Scientist: The target is a winged helix-turn-helix domain from Prevotella, possibly part of a larger protein, and the binder is a nanobody.

Target: MVEKKNVTKTTTKRTATKKACVKKAPVKVDLSSENVGFKAGDVYNALVAENRGLAVSEIAKTANISIEEAYLGIGWLLKEGKINSEDEKLVLA

Starting nanobody: QVQLQESGGGLVQAGGSLRLSCAASGSFSRIYRMGWYRQAPGKQRELVAAINYRGIIEYANSVKGRFTISRDNAANTVYLQMNSLKPEDTAVYYCNVQPIFRDGSLDEYWGQGTQVTVSS

Co-folded model of the target and the binder:
Amino acid sequence: MVEKKNVTKTTTKRTATKKACVKKAPVKVDLSSENVGFKAGDVYNALVAENRGLAVSEIAKTANISIEEAYLGIGWLLKEGKINSEDEKLVLA
Amino acid sequence: QVQLQESGGGLVQAGGSLRLSCAASGSFSRIYRMGWYRQAPGKQRELVAAINYRGIIEYANSVKGRFTISRDNAANTVYLQMNSLKPEDTAVYYCNVQPIFRDGSLDEYWGQGTQVTVSS
């Protein structure tokens, strides 16, 4: 997919000393291998629970994780051959 | 390279209580999900209760209000407190653990099973 370049990423959550914000800071995603494993578990479990193909947004909602986190888990599971992509949905392999 | 040590099963009268425990050890870094499944003779193995790394808990409808799952992250141990036991709870109970290894791999391991028998 095309990378979006208009968002500055950092490894820390939230900028320091922000006033009580009306809107949320951008989600920062832990890029460690262990966190990828946790998100892969969340994605896999969502697919098992629903027992049908799910779009990325449905996975994120079912697992209660961000879209960014869902993509981390999806990428890992695709590489491991535990899920497949079909018609813009993810299915158990 | 994961070992599961189960304990706590046995024979109990209806209305009684048992506590199962399962300790995981091995070369994993963290644990994604731990839980208990059971299998009665002639039936398929079914989920009883599970708890994931965020503390999200899942119970079978048949045990809600009677069974309580908890985990001790420092000991990599999961517990199942089973109260108000009924004869229909009679089954072999299996610990199920999904560890995460340092490279991010996720896998699944099963205990040997422990018999729980509830007499009327």
């Amino acid at each position: 997919m095309v990378e979006k370049k208009n968002v500055t990423k950092t490894t820390t959550k939230r900028t320091a000393t922000k006033k009580a914000c009306v809107k949320k800071a951008p989600v920062k995603v832990d890029l460690s291998s262990e966190n990828v494993g946790f998100k892969a578990g969340d994605v896999y479990n969502a697919l098992v629970a629903e027992n049908r193909g799910l779009a990325v947004s449905e996975i994120a909602k079912t697992a209660n994780i961000s879209i960014e986190e869902a993509y981390l888990g999806i990428g890992w599971l695709l590489k491991e051959g535990k899920i497949n992509s079909e018609d813009e949905k993810l299915v158990l392999a | 390279q994961v070992q599961l040590q189960e304990s706590g099963g046995g024979l109990v009268q209806a209305g009684g209580s048992l506590r199962l425990s399962c300790a995981a050890s091995g070369s994993f870094s963290r644990i994604y999900r731990m839980g208990w499944y059971r299998q009665a003779p002639g039936k398929q193995r079914e989920l009883v209760a599970a708890i994931n790394y965020r503390g999200i808990i899942e119970y079978a409808n048949s045990v809600k209000g009677r069974f309580t799952i908890s985990r001790d992250n420092a000991a990599n141990t999961v517990y199942l407190q089973m109260n108000s036991l009924k004869p229909e709870d009679t089954a072999v109970y299996y610990c199920n653990v999904q560890p995460i290894f340092r490279d991010g791999s996720l896998d699944e391991y099963w205990g040997q099973g422990t018999q729980v028998t509830v007499s009327s």

Where does it sit?

Colleague: On a mostly helical surface around the target's F38 and D42. Numbering runs sequentially along each chain, not by an antibody scheme. All structures and outcomes here are computed, not measured.

Scientist: Would you expect G104E, in the nanobody's CDR3, to loosen its hold?

Colleague: Yes, the predicted hold loosens. G104 grazes the target's S33, G37 and W76, while the variant has no reliable pose. Glutamate's bulk or charge may be unwelcome there.

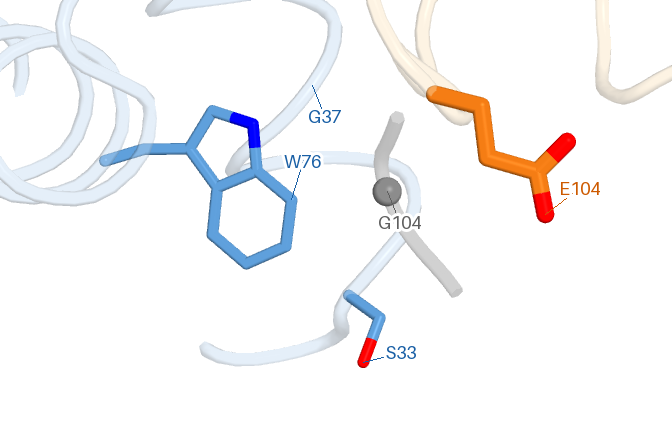
G104E overlaid on the earlier pose near S33, G37 and W76, with the old side chain gray, the new one orange and target residues blue. Throughout, dashed lines are the polar contacts of just the one model drawn; the discussion ignores those that don't recur across predictions.

Scientist: Is Y53S+R54H, in CDR2, worth synthesizing for tighter binding?

Colleague: No, it is predicted to bind far worse. Y53 lies against the target's F38 and D42 and hydrogen-bonds to K39 and D42. R54 makes a salt bridge with D42 and hydrogen-bonds to the A63 and N64 backbone. The shorter replacements find no dependable pose, and either could be responsible.

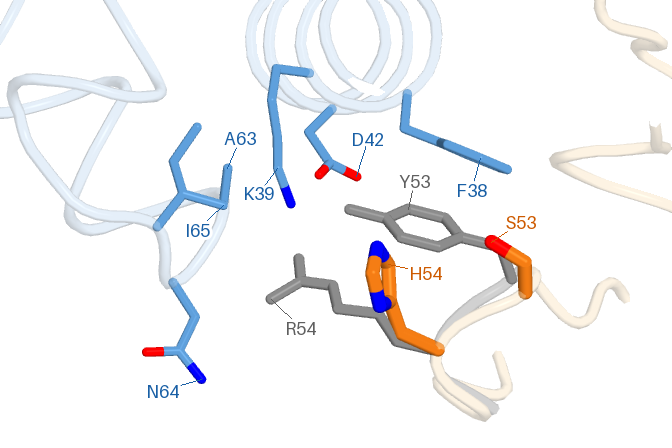
Y53S+R54H overlaid on the earlier pose near F38, K39, D42 and N64.

Scientist: Can Y53F out-bind the working design?

Colleague: No, it is predicted to fall far short, with no settled pose. Only the hydroxyl is removed, which suggests that its hydrogen bonds to the target's K39 and D42 matter greatly.

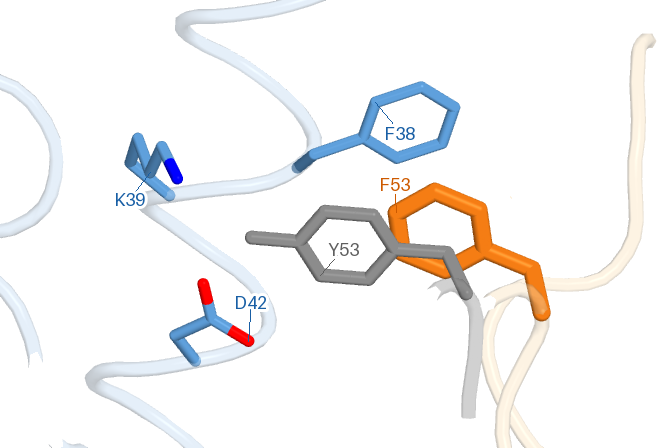
Y53F beside the target's F38, K39 and D42.

Scientist: How does Y32K, in CDR1, stack up?

Colleague: Far behind in predicted binding. Y32 rests on the target's F38, G41 and D42, hydrogen-bonding to D42's side chain and the G41 and D42 backbone. Lysine yields no trustworthy pose, so a charge complementary to D42 apparently cannot replace a polar ring.

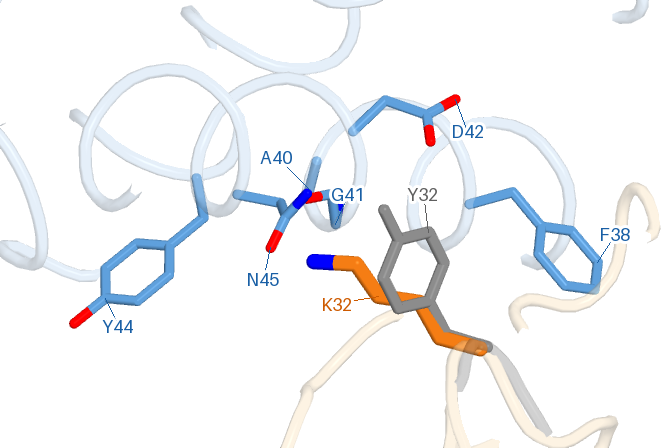
Y32K overlaid on the earlier pose near F38, G41 and D42.

Scientist: Would you expect R30T+R54V to weaken the grip?

Colleague: Yes, the modelled grip weakens sharply, and the pose becomes uncertain. R30, in CDR1, leans on the target's F38, and valine cannot reproduce R54's salt bridge or side-chain hydrogen bonds. Their separate costs are unknown.

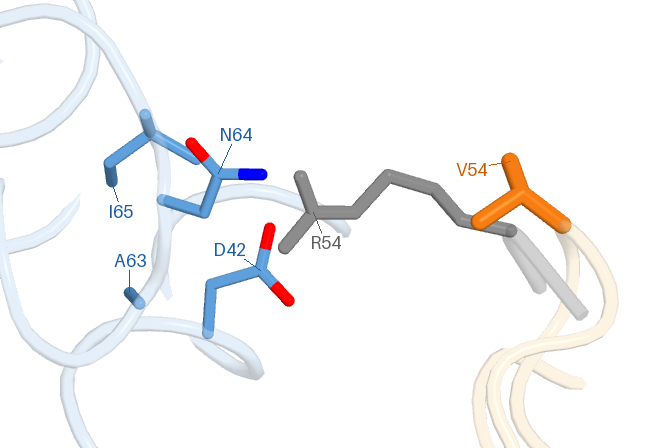
R54V overlaid on the earlier pose near D42, A63 and N64.

Scientist: Is S29L, in CDR1, worth making?

Colleague: Probably not; predicted binding looks unchanged. Serine hydrogen-bonds to the target's E34, whereas leucine only brushes S33 and E34. That bond seems dispensable.

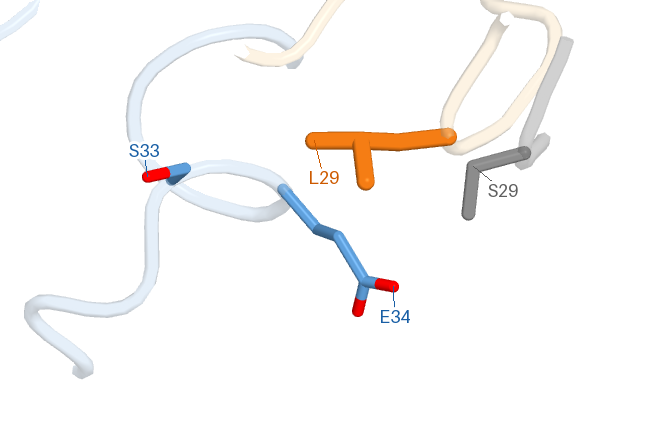
S29L beside the target's S33 and E34.

Scientist: Can L106F, in CDR3, out-bind the working design?

Colleague: Yes, by a wide predicted margin, and it becomes the working design. Leucine offers a backbone hydrogen bond to the target's K82. Phenylalanine keeps that, adds one to E80, and packs against A40, G41 and Y44.

New hydrogen bonds also join the nanobody's Q98 to N45, G104 to W76 and E108 to Y44, though Y53 stops packing on D42. The ring probably fills space left open by the target's small alanine and glycine, seating the whole loop.

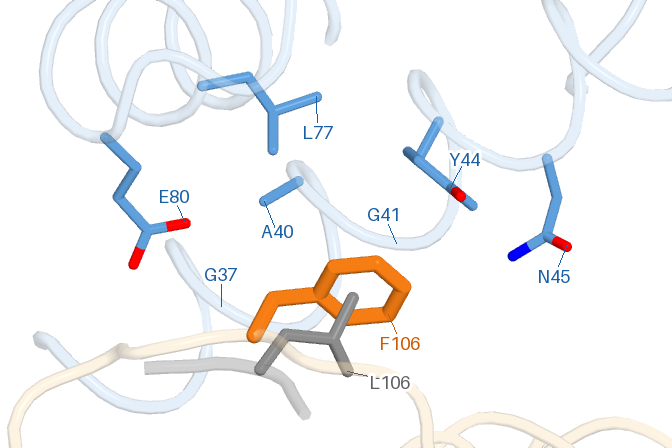
L106F beside the target's A40, G41, Y44 and E80.

Scientist: How does S29Q+Y53W+S105V compare?

Colleague: It is predicted to trail badly, without a credible pose. The mutations replace S29, bonded to the target's E34, Y53, bonded to K39 and D42, and S105, which skims W76 and E80. Losing Y53's hydroxyl could suffice, judging by Y53F.

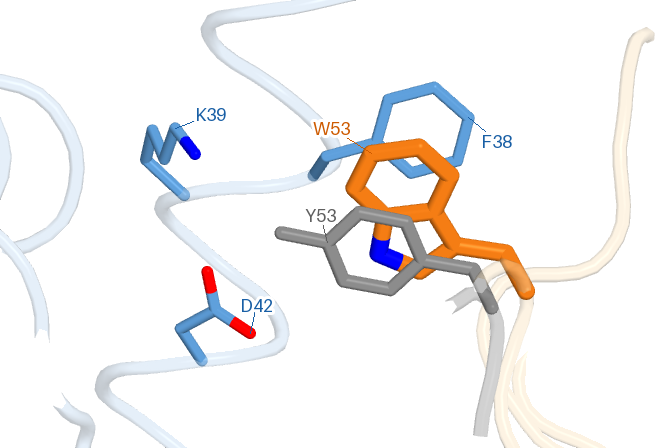
Y53W beside the target's F38, K39 and D42.

Scientist: Would you expect G104R to loosen the hold?

Colleague: Yes, the computed hold is far looser. Glycine's backbone hydrogen bond to the target's W76 disappears, and arginine merely grazes W76 and E80. Y53 regains its packing on D42, but S29 loses E34, Y32 loses the D42 backbone, and F106 leaves A40. In this version of the loop, arginine seems to disturb its surroundings.

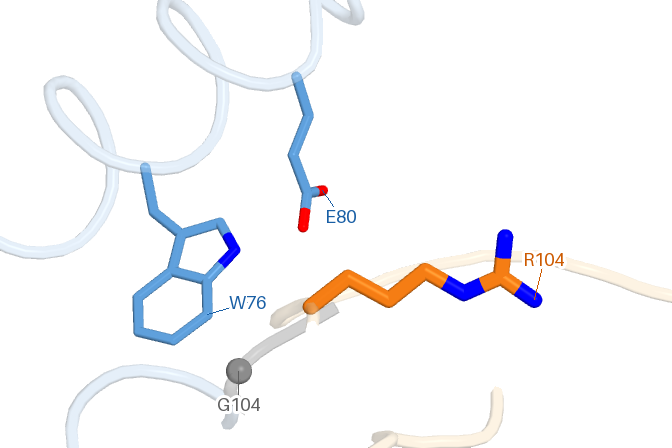
G104R near W76 and E80, with the old binder overlaid on the new pose.

Scientist: Is G104R+S105T worth synthesizing?

Colleague: No, predicted binding is far worse. Threonine packs against the target's W76, L77 and E80, more than serine manages, but arginine again forfeits the W76 hydrogen bond. Y32's bond to the D42 backbone and E108's to Y44 also go.

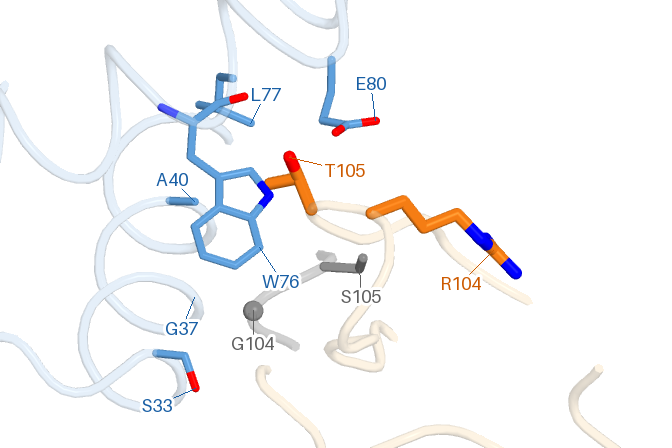
G104R+S105T near the target's W76, L77 and E80.

Scientist: Can Y53P+F106V beat the working design?

Colleague: No, it falls far short in the prediction, with no reliable pose. Proline lacks Y53's hydroxyl for the target's K39 and D42, and valine lacks F106's broad face for A40, G41 and Y44. Both losses could contribute.

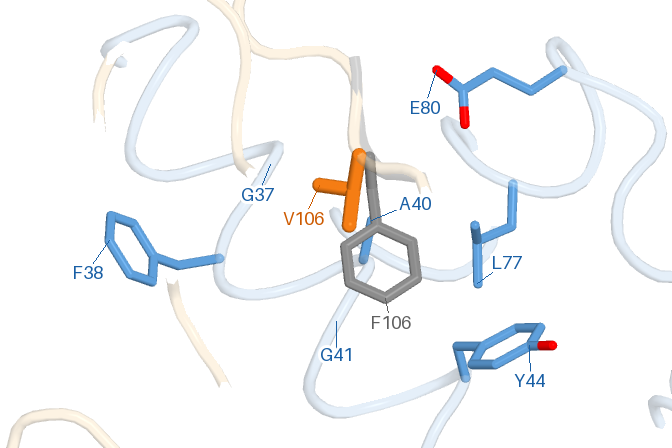
F106V overlaid on the earlier pose near A40, G41 and Y44.

Scientist: How does P99V+S105T, both in CDR3, stack up?

Colleague: Ahead in predicted binding, so both are carried forward. Neither proline nor valine at 99 touches the target consistently, and threonine skims W76 and E80 just as serine does. Y32 even loses packing against N45. The contacts don't explain the gain, though a change in loop shape might.

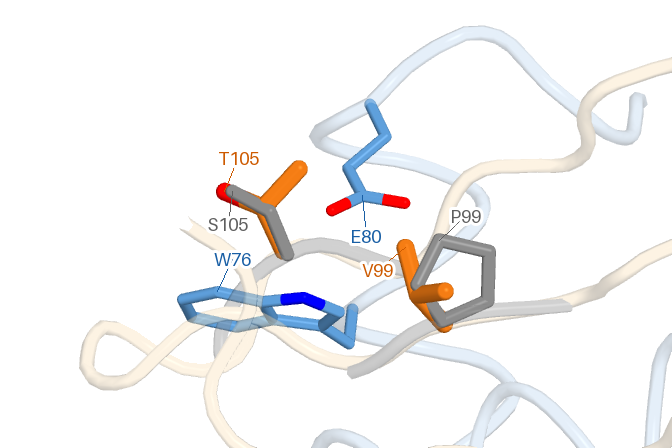
P99V+S105T with the target's W76 and E80.

Scientist: Would you expect R30S+F101G+G104R to slacken the hold?

Colleague: No, the predicted hold tightens, making this the working design. S30 keeps R30's packing on the target's F38 without its salt bridge to E34. F101 only brushes E34, and G101 makes no lasting contact. R104 trades glycine's hydrogen bond for packing on S33 and W76.

The nanobody's I100 now reaches W76, T105 packs on E80, and R54 gains a bond to the N64 backbone, while the S29 bond to E34 and D107 salt bridge to K82 vanish. Since G104R hurts in the earlier steps, context evidently matters. Glycine at 101 may let the loop accommodate arginine, but no mutation here is isolated.

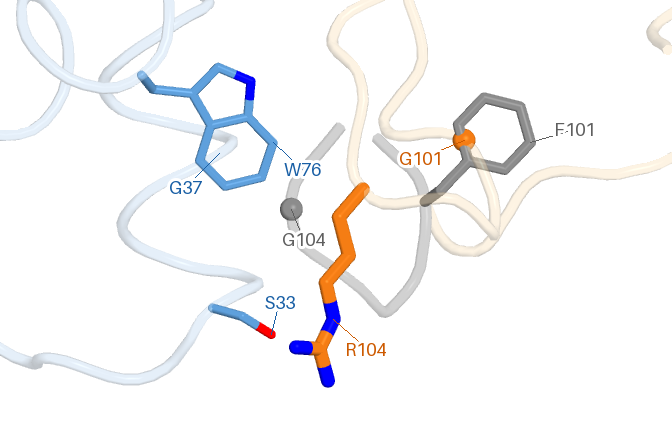
F101G+G104R near the target's S33, G37 and W76.

Scientist: Is Y53P+T105Y worth making?

Colleague: No, it is expected to bind far worse, and no convincing pose emerges. Y53's bonds to the target's K39 and D42 are again sacrificed, which obscures whether tyrosine could replace T105 against E80.

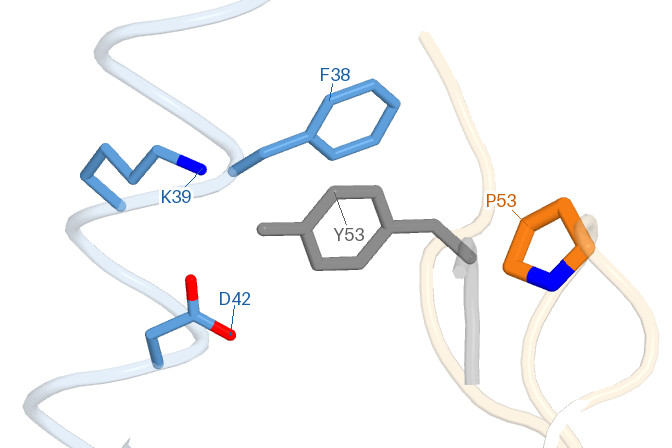
Y53P overlaid on the earlier pose near F38, K39 and D42.

Scientist: Can R54K+I100M out-bind the working design?

Colleague: No, it is predicted to fall short. Methionine keeps isoleucine's packing on the target's G37, F38 and W76. Lysine loses arginine's links to D42, A63 and N64 and sits near the like-charged K39, while Y53 stops packing on D42. That points toward R54K, perhaps because lysine lacks arginine's spread of hydrogen-bond donors, though I100M may contribute.

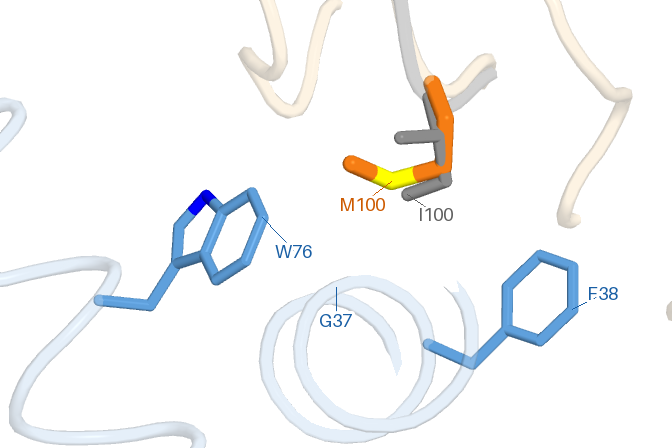
I100M beside the target's G37, F38 and W76.

Scientist: How does F106M measure up?

Colleague: Far behind in modelled affinity. F106 now packs on the target's G41, Y44 and L77. Methionine retains only Y44 among these, though the backbone bonds to E80 and K82 survive, and I100 loses F38. A flexible hydrophobic chain seems a poor substitute for a flat ring.

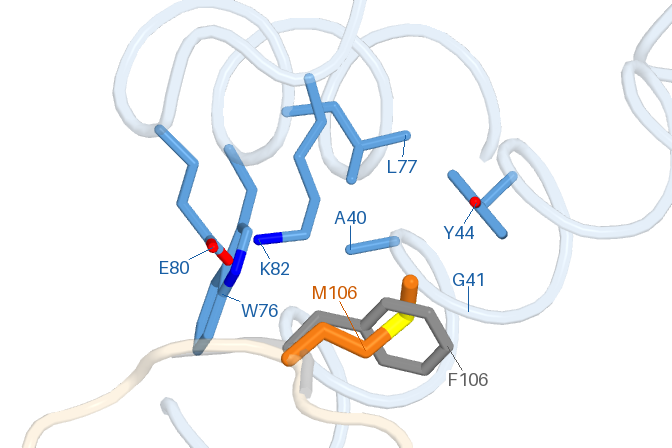
F106M beside the target's G41, Y44 and L77.

Scientist: Would you expect Y32H+F106W to loosen the hold?

Colleague: No, the predicted hold is about the same, so the working design stays. Histidine still packs on the target's F38 and G41 and hydrogen-bonds to D42. Tryptophan keeps G41, Y44 and the backbone bonds, but not L77. I100 and R104 lose their W76 packing, while D107 regains its salt bridge to K82. Both positions seem to tolerate another ring, although opposing effects could cancel.

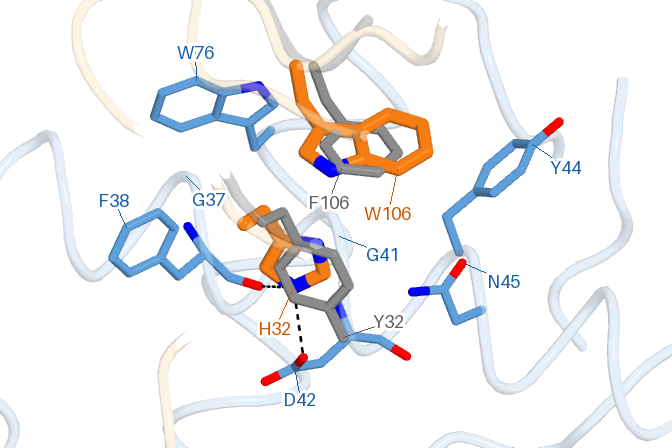
Y32H+F106W near the target's F38, G41, D42 and Y44.

Scientist: Which design comes out best overall?

Colleague: The one carrying R30S+P99V+F101G+G104R+S105T+L106F, predicted to bind far better than the start, with a confidently modelled interface.

Its sequence: QVQLQESGGGLVQAGGSLRLSCAASGSFSSIYRMGWYRQAPGKQRELVAAINYRGIIEYANSVKGRFTISRDNAANTVYLQMNSLKPEDTAVYYCNVQVIGRDRTFDEYWGQGTQVTVSS

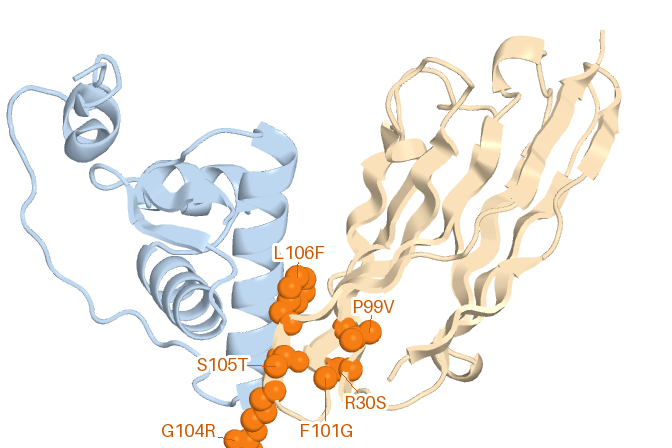
The final complex, with the target pale blue, the binder pale orange and side chains that differ from the start as orange spheres.

Scientist: So what does this target want from a binder?

Colleague: Around the target's F38, K39 and D42, the predictions favor rings that also hydrogen-bond: tyrosine at the nanobody's 53, and tyrosine or possibly histidine at 32. They favor keeping arginine at 54 for D42 and the nearby backbone, although it is never changed alone.

Against the target's G41, Y44 and L77, they favor an aromatic at 106, with its backbone bonded to E80 and K82. Hydrophobic I100 covers G37, F38 and W76, while bonds to E34 look optional.

They argue against removing Y53's hydroxyl, lysine at 32, non-aromatic side chains at 106, and glutamate at 104. Arginine at 104 is favored only alongside the other mutations of the best design.